# Replacements in an antibody Fv against a bacterial Imm33-like domain-containing protein

A tryptophan, set on a strand beside acidic residues, marks this site on a bacterial Imm33-like domain-containing protein. The structures and binding outcomes described here are predictions, with no experimental measurements behind them.

Target sequence: MNDMVSERQQRICDKFDLPAQAPEPMVALAIGSLAQSPIYGTRVALPENGTISWFIHCGEHDDALDFYQPLHAEHLHEMLPQVLDYLALPSGAKFILDREGYEDVWLEV

Starting Fv: VH: QITLKESGPTLVKPTQTLTLTCTVSGFSLTKMAVHWIRQPPGKALEWLGVIHIIDRKAYNAAFMSRLTITKDNSKNQVVLTMNNMDPVDTATYYCARIKTTSLGFDYWGQGTLVTVSS VL: DIQMTQSPSSLSASVGDRVTITCKASQDIDTDLAWYQQKPGKAPKLLIYDASTRRTGVPDRFSGSGYGTDFTFTISSLQPEDIATYFCQQEWKSPITFGQGTKLEIK

In silico complex, binder last:
């Protein structure tokens, strides 16, 4: 589990008045969706034995069982760098981003 | 060519509900958020609220008890509804878009003056 | 809410003068600040965004600088068509807020 919150991640949390929560080392990413836009992220509460809280996809969501794949978050630097600064948002957070700077962040209760 | 245009009544009586429509062209409401902003005569601009690319809204707390923003993506329309109008709500009402954070409102409608008077 | 305080509220200057307007945010807004020109009866026109970036088509005489809480807008050589009210605006936090404006007149 990654305990570190970067300075950039902390700034995003401060911008939205949300407490920072260190991301897990793994995310769930819909790798087949990466050519699409916008970029959607949802952070769920970790189940008792769970190790992934972030679910990220681009464009159309698909209910297929293999839509999301587990991915080490460090690979996001090259695969989807736009999400990196948002990964310390707390459980219940959602974001919509694009590759041109669109940003919408909120907390789903 | 990107345009926004406000339409609706220009005179409203106190306690009545104001409904304004912003018709957009040259961009998609599924890709851009649209905001409502007003300017009382001779005063600073006041941000009212936004509707995002999904049907999620955020409102200025000062107005949220009487403010509703909705949209219809297929009609290119964003609708402002403001209940219980009062003479202090007399202002020019604008719709405007923001493409990204830090870019400001790059396109504005021409504005419509709404007068609230008996 | 983040308050945006402009200074001065009005000024009068001659063609060719350097004009400086300041905007102070009540808390750190990084560089999420825009400057607008508004002429009577017209919608605001975006001049500067991200504190210092000129919008395409805006003349070189307009510039902006600053970060954090203290921001400056400058017209390097005032022209007759620059008569307007100028506003700053922050987008760092909701609600979006605007400065009260600086009314600029030509002597």
């Amino acid at each position: 589990m990654n305990d570190m919150v970067s300075e950039r991640q902390q700034r995003i949390c401060d911008k939205f008045d949300l407490p920072a929560q260190a991301p897990e080392p793994m995310v769930a990413l819909a790798i087949g969706s990466l050519a699409q836009s916008p970029i959607y992220g949802t952070r769920v509460a970790l189940p008792e034995n769970g190790t992934i809280s972030w679910f990220i996809h681009c464009g159309e969501h698909d209910d297929a069982l293999d839509f999301y794949q587990p991915l080490h978050a460090e690979h996001l630097h090259e695969m989807l760098p736009q999400v990196l600064d948002y990964l310390a948002l707390p459980s219940g957070a959602k974001f919509i981003l694009d590759r041109e700077g669109y940003e919408d962040v909120w907390l789903e209760v | 060519q990107i345009t926004l245009k406000e339409s609706g009544p220009t005179l409203v009586k106190p306690t009545q509900t104001l409904t304004l429509t912003c018709t957009v062209s040259g961009f998609s409401l599924t890709k851009m958020a649209v905001h409502w902003i007003r300017q009382p005569p001779g005063k600073a601009l006041e941000w009212l609220g936004v509707i995002h690319i999904i049907d999620r809204k955020a409102y200025n707390a000062a107005f949220m008890s009487r403010l509703t923003i909705t949209k219809d993506n297929s009609k290119n329309q964003v609708v402002l509804t403001m209940n219980n109008m009062d003479p202090v709500d007399t202002a020019t009402y604008y719709c405007a878009r923001i493409k990204t954070t830090s870019l400001g409102f790059d396109y504005w409608g021409q504005g419509t003056l709404v007068t609230v008077s008996s | 809410d983040i308050q945006m305080t402009q200074s001065p509220s009005s000024l009068s200057a001659s063609v060719g003068d350097r004009v400086t307007i300041t905007c102070k945010a009540s808390q750190d807004i990084d560089t999420d600040l825009a400057w607008y020109q508004q002429k009577p009866g017209k919608a605001p026109k975006l001049l500067i965004y991200d504190a210092s970036t000129r919008r395409t088509g805006v003349p070189d005489r307009f510039s902006g600088s600053g970060y954090g809480t203290d921001f400056t807008f400058t017209i390097s050589s005032l022209q007759p068509e620059d008569i307007a009210t100028y506003f700053c605006q922050q987008e760092w936090k909701s609600p979006i807020t605007f400065g009260q404006g600086t009314k600029l007149e030509i002597k």

Numbering is sequential along each chain and follows no antibody scheme. At the start, heavy-chain CDR-H2 meets target strand residues I96, Y102, D104 and W106, while CDR-H3 meets E100 and G101. The light-chain loops face the target's helical R11, D14 and K15 and its loop residue D17.

## Round 1: heavy-chain R56M

Our calculations indicate that heavy-chain R56M strongly disfavors complex formation. In CDR-H2, R56 forms a salt bridge with target D104 and lies against W106. Methionine cannot pair with the carboxylate, a plausible cause, although the variant cannot be placed reliably.

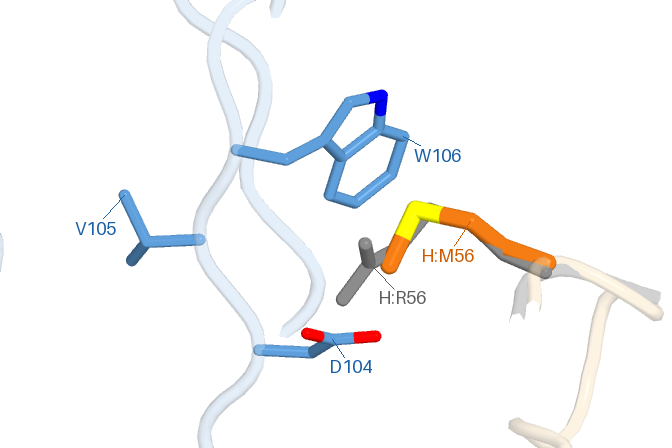
Heavy-chain R56M, with the old side chain gray, the new one orange, and target D104, V105 and W106 blue. Throughout, dashed lines are the polar contacts of just the one model drawn; a bond that most other predictions lack is treated as absent in the text.

## Round 2: heavy-chain I54F

Heavy-chain I54F likely gives a far poorer binder than the starting design. This CDR-H2 isoleucine rests on hydrophobic target residues I96 and W106. Phenylalanine yields no dependable model, but since it is also nonpolar, its size or shape may be the obstacle.

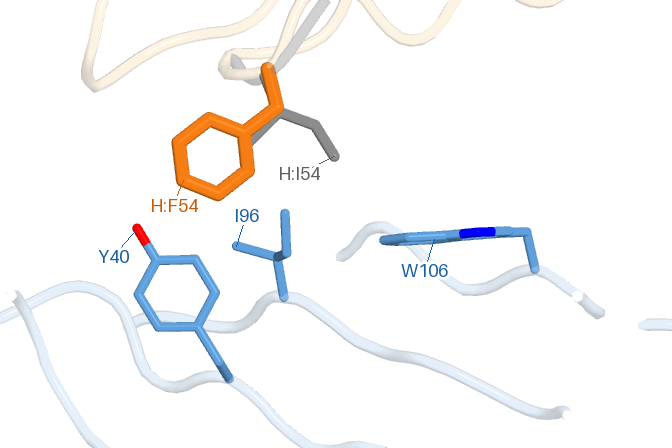
Heavy-chain I54F with target Y40, I96 and W106.

## Round 3: heavy-chain I54F/T100N

With heavy-chain I54F/T100N, the Fv is predicted to bind much less readily, so the starting design stays. T100 in CDR-H3 originally touches target G101, but neither new residue can be positioned with confidence. Asparagine does not rescue I54F, and its own effect is unresolved.

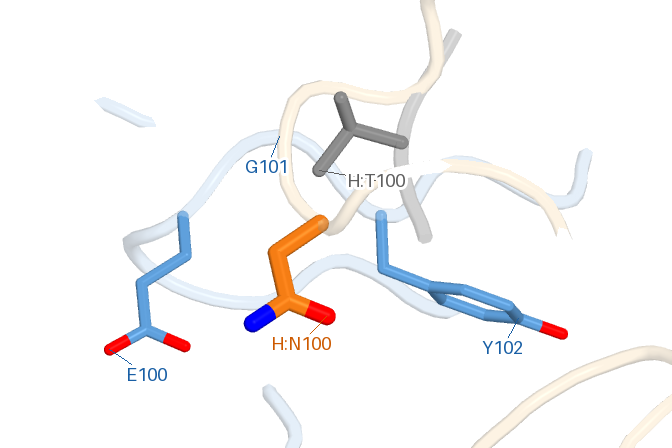
Heavy-chain T100N with target E100, G101 and Y102.

## Round 4: heavy-chain T100G

Heavy-chain T100G is calculated to favor the complex and is carried forward. Glycine gives up threonine's packing against target G101 and only grazes G101 and Y102. However, neighboring heavy-chain T101 gains a backbone-to-backbone hydrogen bond with target G101, suggesting that glycine lets the loop settle against the strand. Light-chain K93 loses its hydrogen bond to the target D14 backbone.

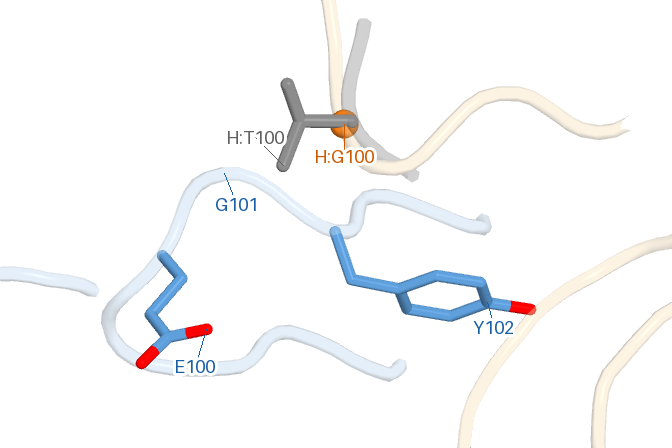
Heavy-chain T100G with target E100, G101 and Y102.

## Round 5: heavy-chain T101K

Heavy-chain T101K gives a better predicted binder than the best design so far and is kept. Like threonine, this CDR-H3 lysine bonds to target G101 through its backbone and lies against E103. It adds a hydrogen bond to target Y86, probably through its longer reach. Light-chain K93 also regains its bond to target D14.

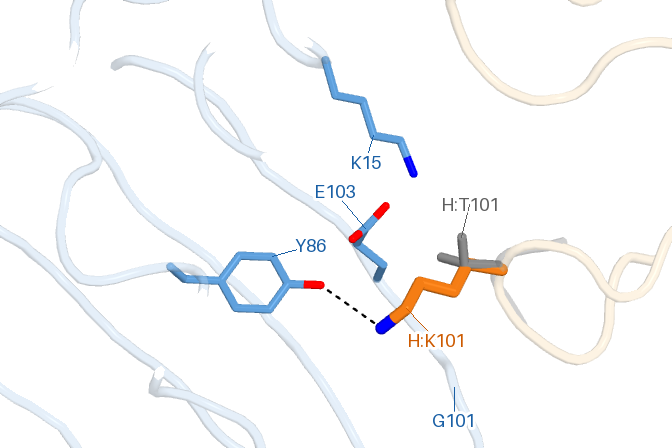
Heavy-chain T101K with target K15, Y86, G101 and E103.

## Round 6: heavy-chain I53E

With heavy-chain I53E, the Fv is expected to bind far less readily. In CDR-H2, I53 contacts target I96 and Y102, and its backbone hydrogen-bonds to Y102. No trustworthy arrangement emerges for glutamate, whose charge may be costly to bury against this largely nonpolar surface.

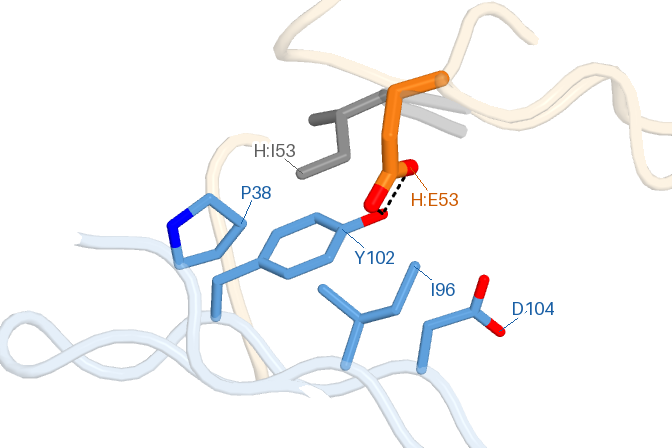
Heavy-chain I53E with target P38, I96, Y102 and D104.

## Round 7: light-chain D32Y

Our calculations indicate that light-chain D32Y favors association, and it joins the best design so far. In CDR-L1, D32 begins the series in a salt bridge with target K15 but by now only brushes it, as does tyrosine. The benefit may be indirect: heavy-chain K101 gains a salt bridge with target E103, and light-chain K93 gains a hydrogen bond to the target K15 backbone.

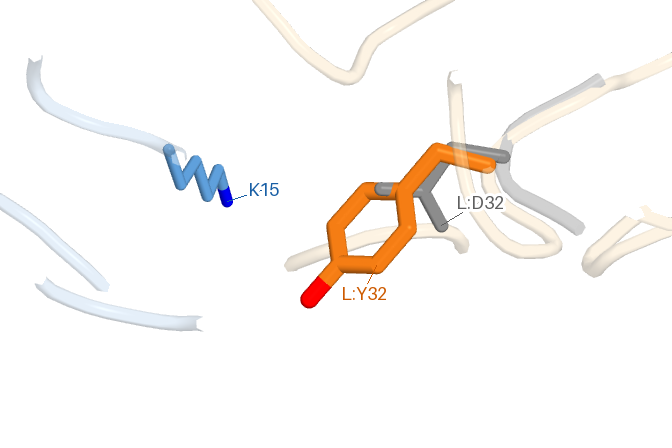
Light-chain D32Y with target K15.

## Round 8: light-chain W92Y

Light-chain W92Y likely makes a poorer binder than the best design so far. The CDR-L3 tryptophan spans target R11 and K15, whereas tyrosine covers only K15 and hydrogen-bonds to its backbone. Light-chain Y67 gains a hydrogen bond to target R11, while light-chain K93 loses its bond to target K15. The new polar contacts apparently cannot make up for the broad indole ring.

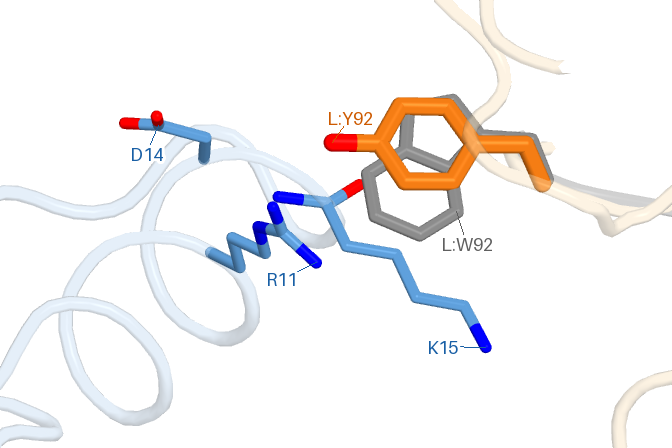
Light-chain W92Y with target R11, D14 and K15.

## Round 9: heavy-chain H52N

With heavy-chain H52N, the Fv is modelled to bind less readily. This CDR-H2 position trades histidine's packing against target D104 for a hydrogen bond to it, and light-chain K93 loses its bond to target K15. The ring's fit may be worth more than the added hydrogen bond.

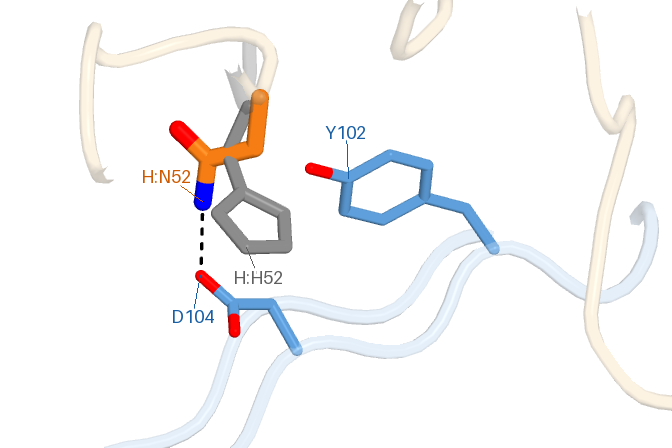
Heavy-chain H52N with target Y102 and D104.

## Round 10: heavy-chain K101M

Heavy-chain K101M strongly disfavors the complex in our calculations. Methionine preserves the backbone bond to target G101 and the packing against E103, but loses the Y86 hydrogen bond and E103 salt bridge. The bond from light-chain K93 to target K15 also disappears. Because methionine approaches lysine in length, the result points to the charged amino group.

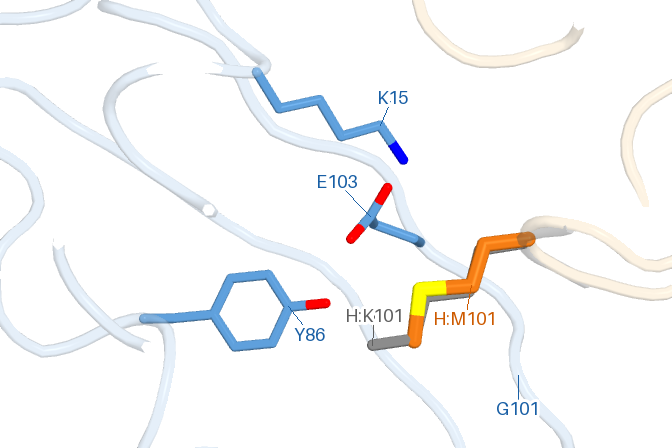
Heavy-chain K101M with target K15, Y86, G101 and E103.

## Round 11: heavy-chain K99T/light-chain D30Q

Heavy-chain K99T/light-chain D30Q gives a poorer predicted binder. In CDR-H3, threonine loses lysine's packing and salt bridge with target E100. In CDR-L1, glutamine stays against target R11 but replaces a salt bridge with a hydrogen bond. Light-chain K93 also loses its bond to target K15. Either lost charge pair could contribute, and their effects cannot be separated.

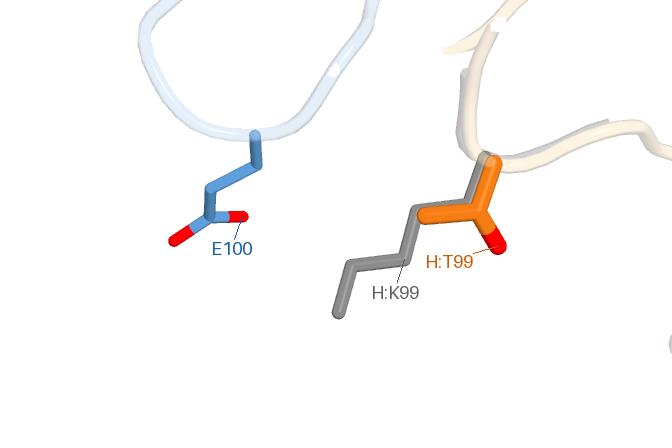
Heavy-chain K99T with target E100.

## Round 12: heavy-chain K101T

With heavy-chain K101T, a return to the starting residue, the Fv is expected to bind less readily. Threonine keeps the backbone bond to target G101 and contact with E103, and hydrogen-bonds to target K15. Heavy-chain I53 also gains contact with target I96. These additions seem insufficient to offset losing the bond to target Y86 and the E103 salt bridge.

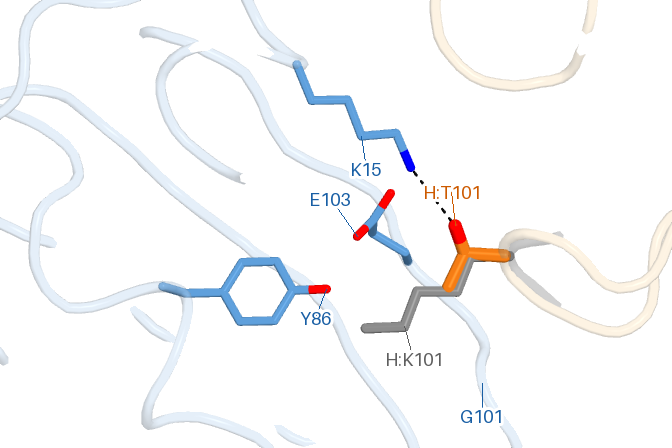
Heavy-chain K101T with target K15, Y86, G101 and E103.

## Round 13: heavy-chain L103V

Our calculations indicate that heavy-chain L103V disfavors complex formation. This CDR-H3 leucine only skims target E100, and valine makes no persistent target contact. Heavy-chain K99 loses its packing against target E100, so leucine may help by supporting the loop's shape.

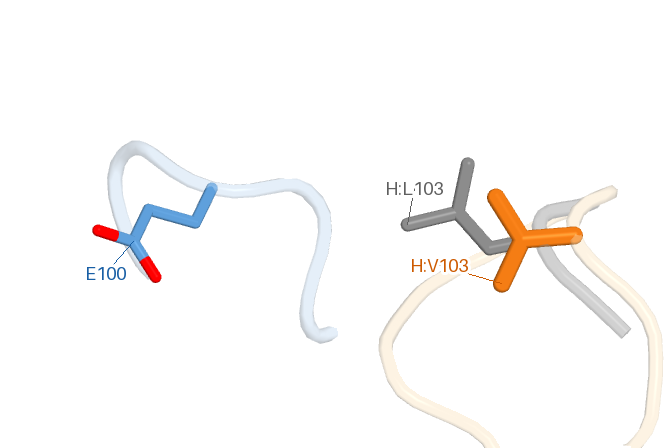
Heavy-chain L103V with target E100.

## Round 14: heavy-chain K101Y

Heavy-chain K101Y likely gives a far poorer binder than the best design so far. Tyrosine retains the backbone bond to target G101 and packing against E103, but neither the Y86 hydrogen bond nor the salt bridge. Light-chain K93 again loses its bond to target K15. A hydroxyl on a rigid ring appears no substitute for a flexible, charged side chain.

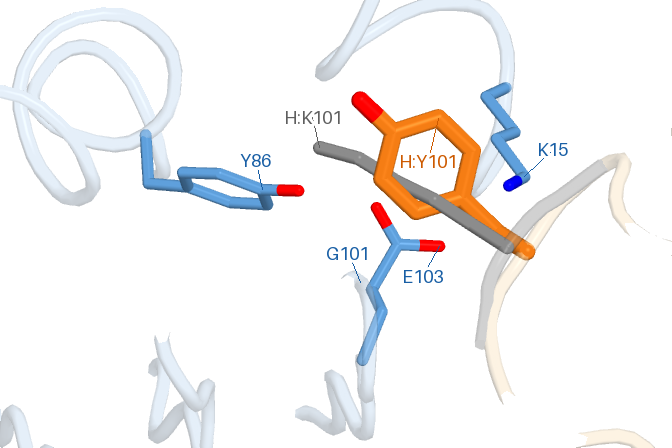
Heavy-chain K101Y with target K15, Y86, G101 and E103.

## Round 15: heavy-chain A58V/light-chain I29V

With heavy-chain A58V/light-chain I29V, the Fv is predicted to bind more readily, and both replacements are kept. Neither position, in CDR-H2 and CDR-L1 respectively, consistently touches the target before or after. The contacts do not explain the gain, and neither replacement can be credited alone.

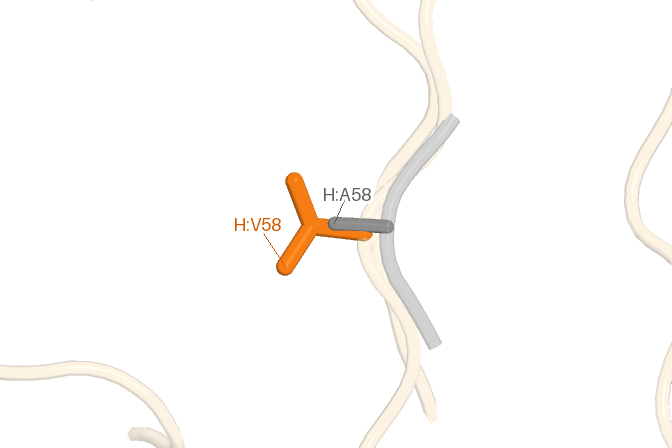
Heavy-chain A58V, with no target residue near enough to draw.

## Round 16: light-chain W92Y

Light-chain W92Y, now on the updated design, is again calculated to disfavor the complex. Tyrosine keeps tryptophan's contact with target K15 but not with R11, and light-chain D30 also stops packing against target R11. The repeated result suggests that covering this arginine matters.

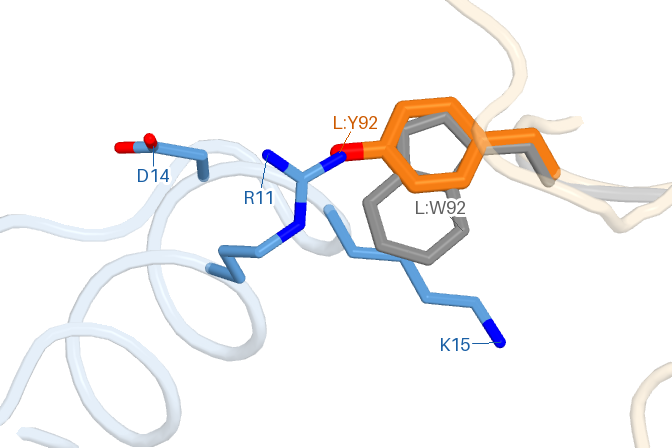
Light-chain W92Y with target R11, D14 and K15.

## Round 17: heavy-chain I53V

Heavy-chain I53V gives a poorer predicted binder than the best design so far. Both residues lie against target Y102 and hydrogen-bond to it through their backbone. The unchanged contacts leave the decline unexplained, although valine offers less nonpolar surface.

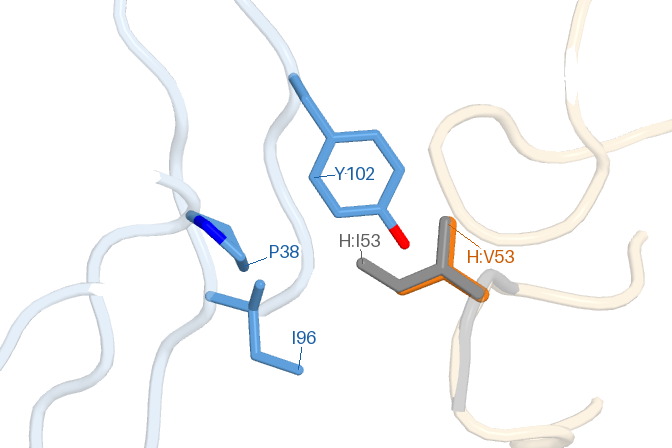
Heavy-chain I53V with target P38, I96 and Y102.

## Heavy-chain A58V/T100G/T101K with light-chain I29V/D32Y

The best design overall comes from round 15 and carries these five replacements. It is predicted to bind far better than the start, and its interface is modelled with confidence.

Final Fv: VH: QITLKESGPTLVKPTQTLTLTCTVSGFSLTKMAVHWIRQPPGKALEWLGVIHIIDRKVYNAAFMSRLTITKDNSKNQVVLTMNNMDPVDTATYYCARIKGKSLGFDYWGQGTLVTVSS VL: DIQMTQSPSSLSASVGDRVTITCKASQDVDTYLAWYQQKPGKAPKLLIYDASTRRTGVPDRFSGSGYGTDFTFTISSLQPEDIATYFCQQEWKSPITFGQGTKLEIK

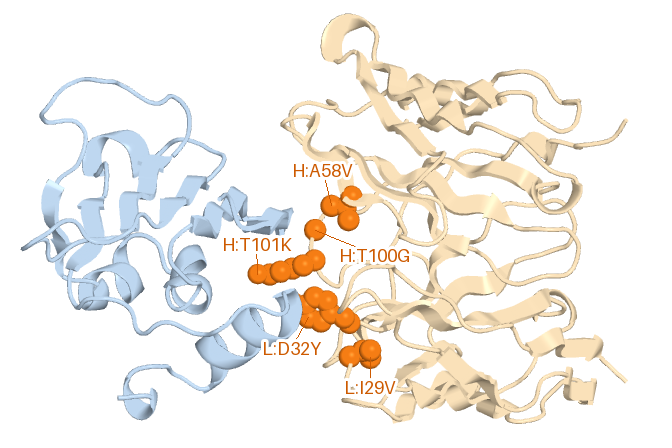
The whole final complex, with the target pale blue, the binder pale orange, and side chains that differ from the start as orange spheres.

## What the predictions favor

Along the target strands, the predictions favor closely fitted CDR-H2 side chains: heavy-chain I53 on target Y102, and heavy-chain I54 on target I96 and W106. Beside them, heavy-chain H52 engages target Y102 and D104, while heavy-chain R56 pairs with target D104 and covers W106.

In CDR-H3, they favor glycine at heavy-chain position 100 between two lysines. Heavy-chain K99 pairs with target E100, and heavy-chain K101 links target Y86, E103 and the G101 backbone.

On the helical side, they favor the broad ring of light-chain W92 across target R11 and K15, and tyrosine over aspartate at light-chain position 32. In the final model, light-chain D28 and D30 pair with target R11, while light-chain K93 reaches target D17 and the D14 and K15 backbones.

The predictions argue most strongly against removing the positive charge at heavy-chain 56 or 101, or placing glutamate at 53 or phenylalanine at 54. They also discourage the smaller side chains tried at heavy-chain 52, 53 and 103 and light-chain 92, even where a new hydrogen bond forms.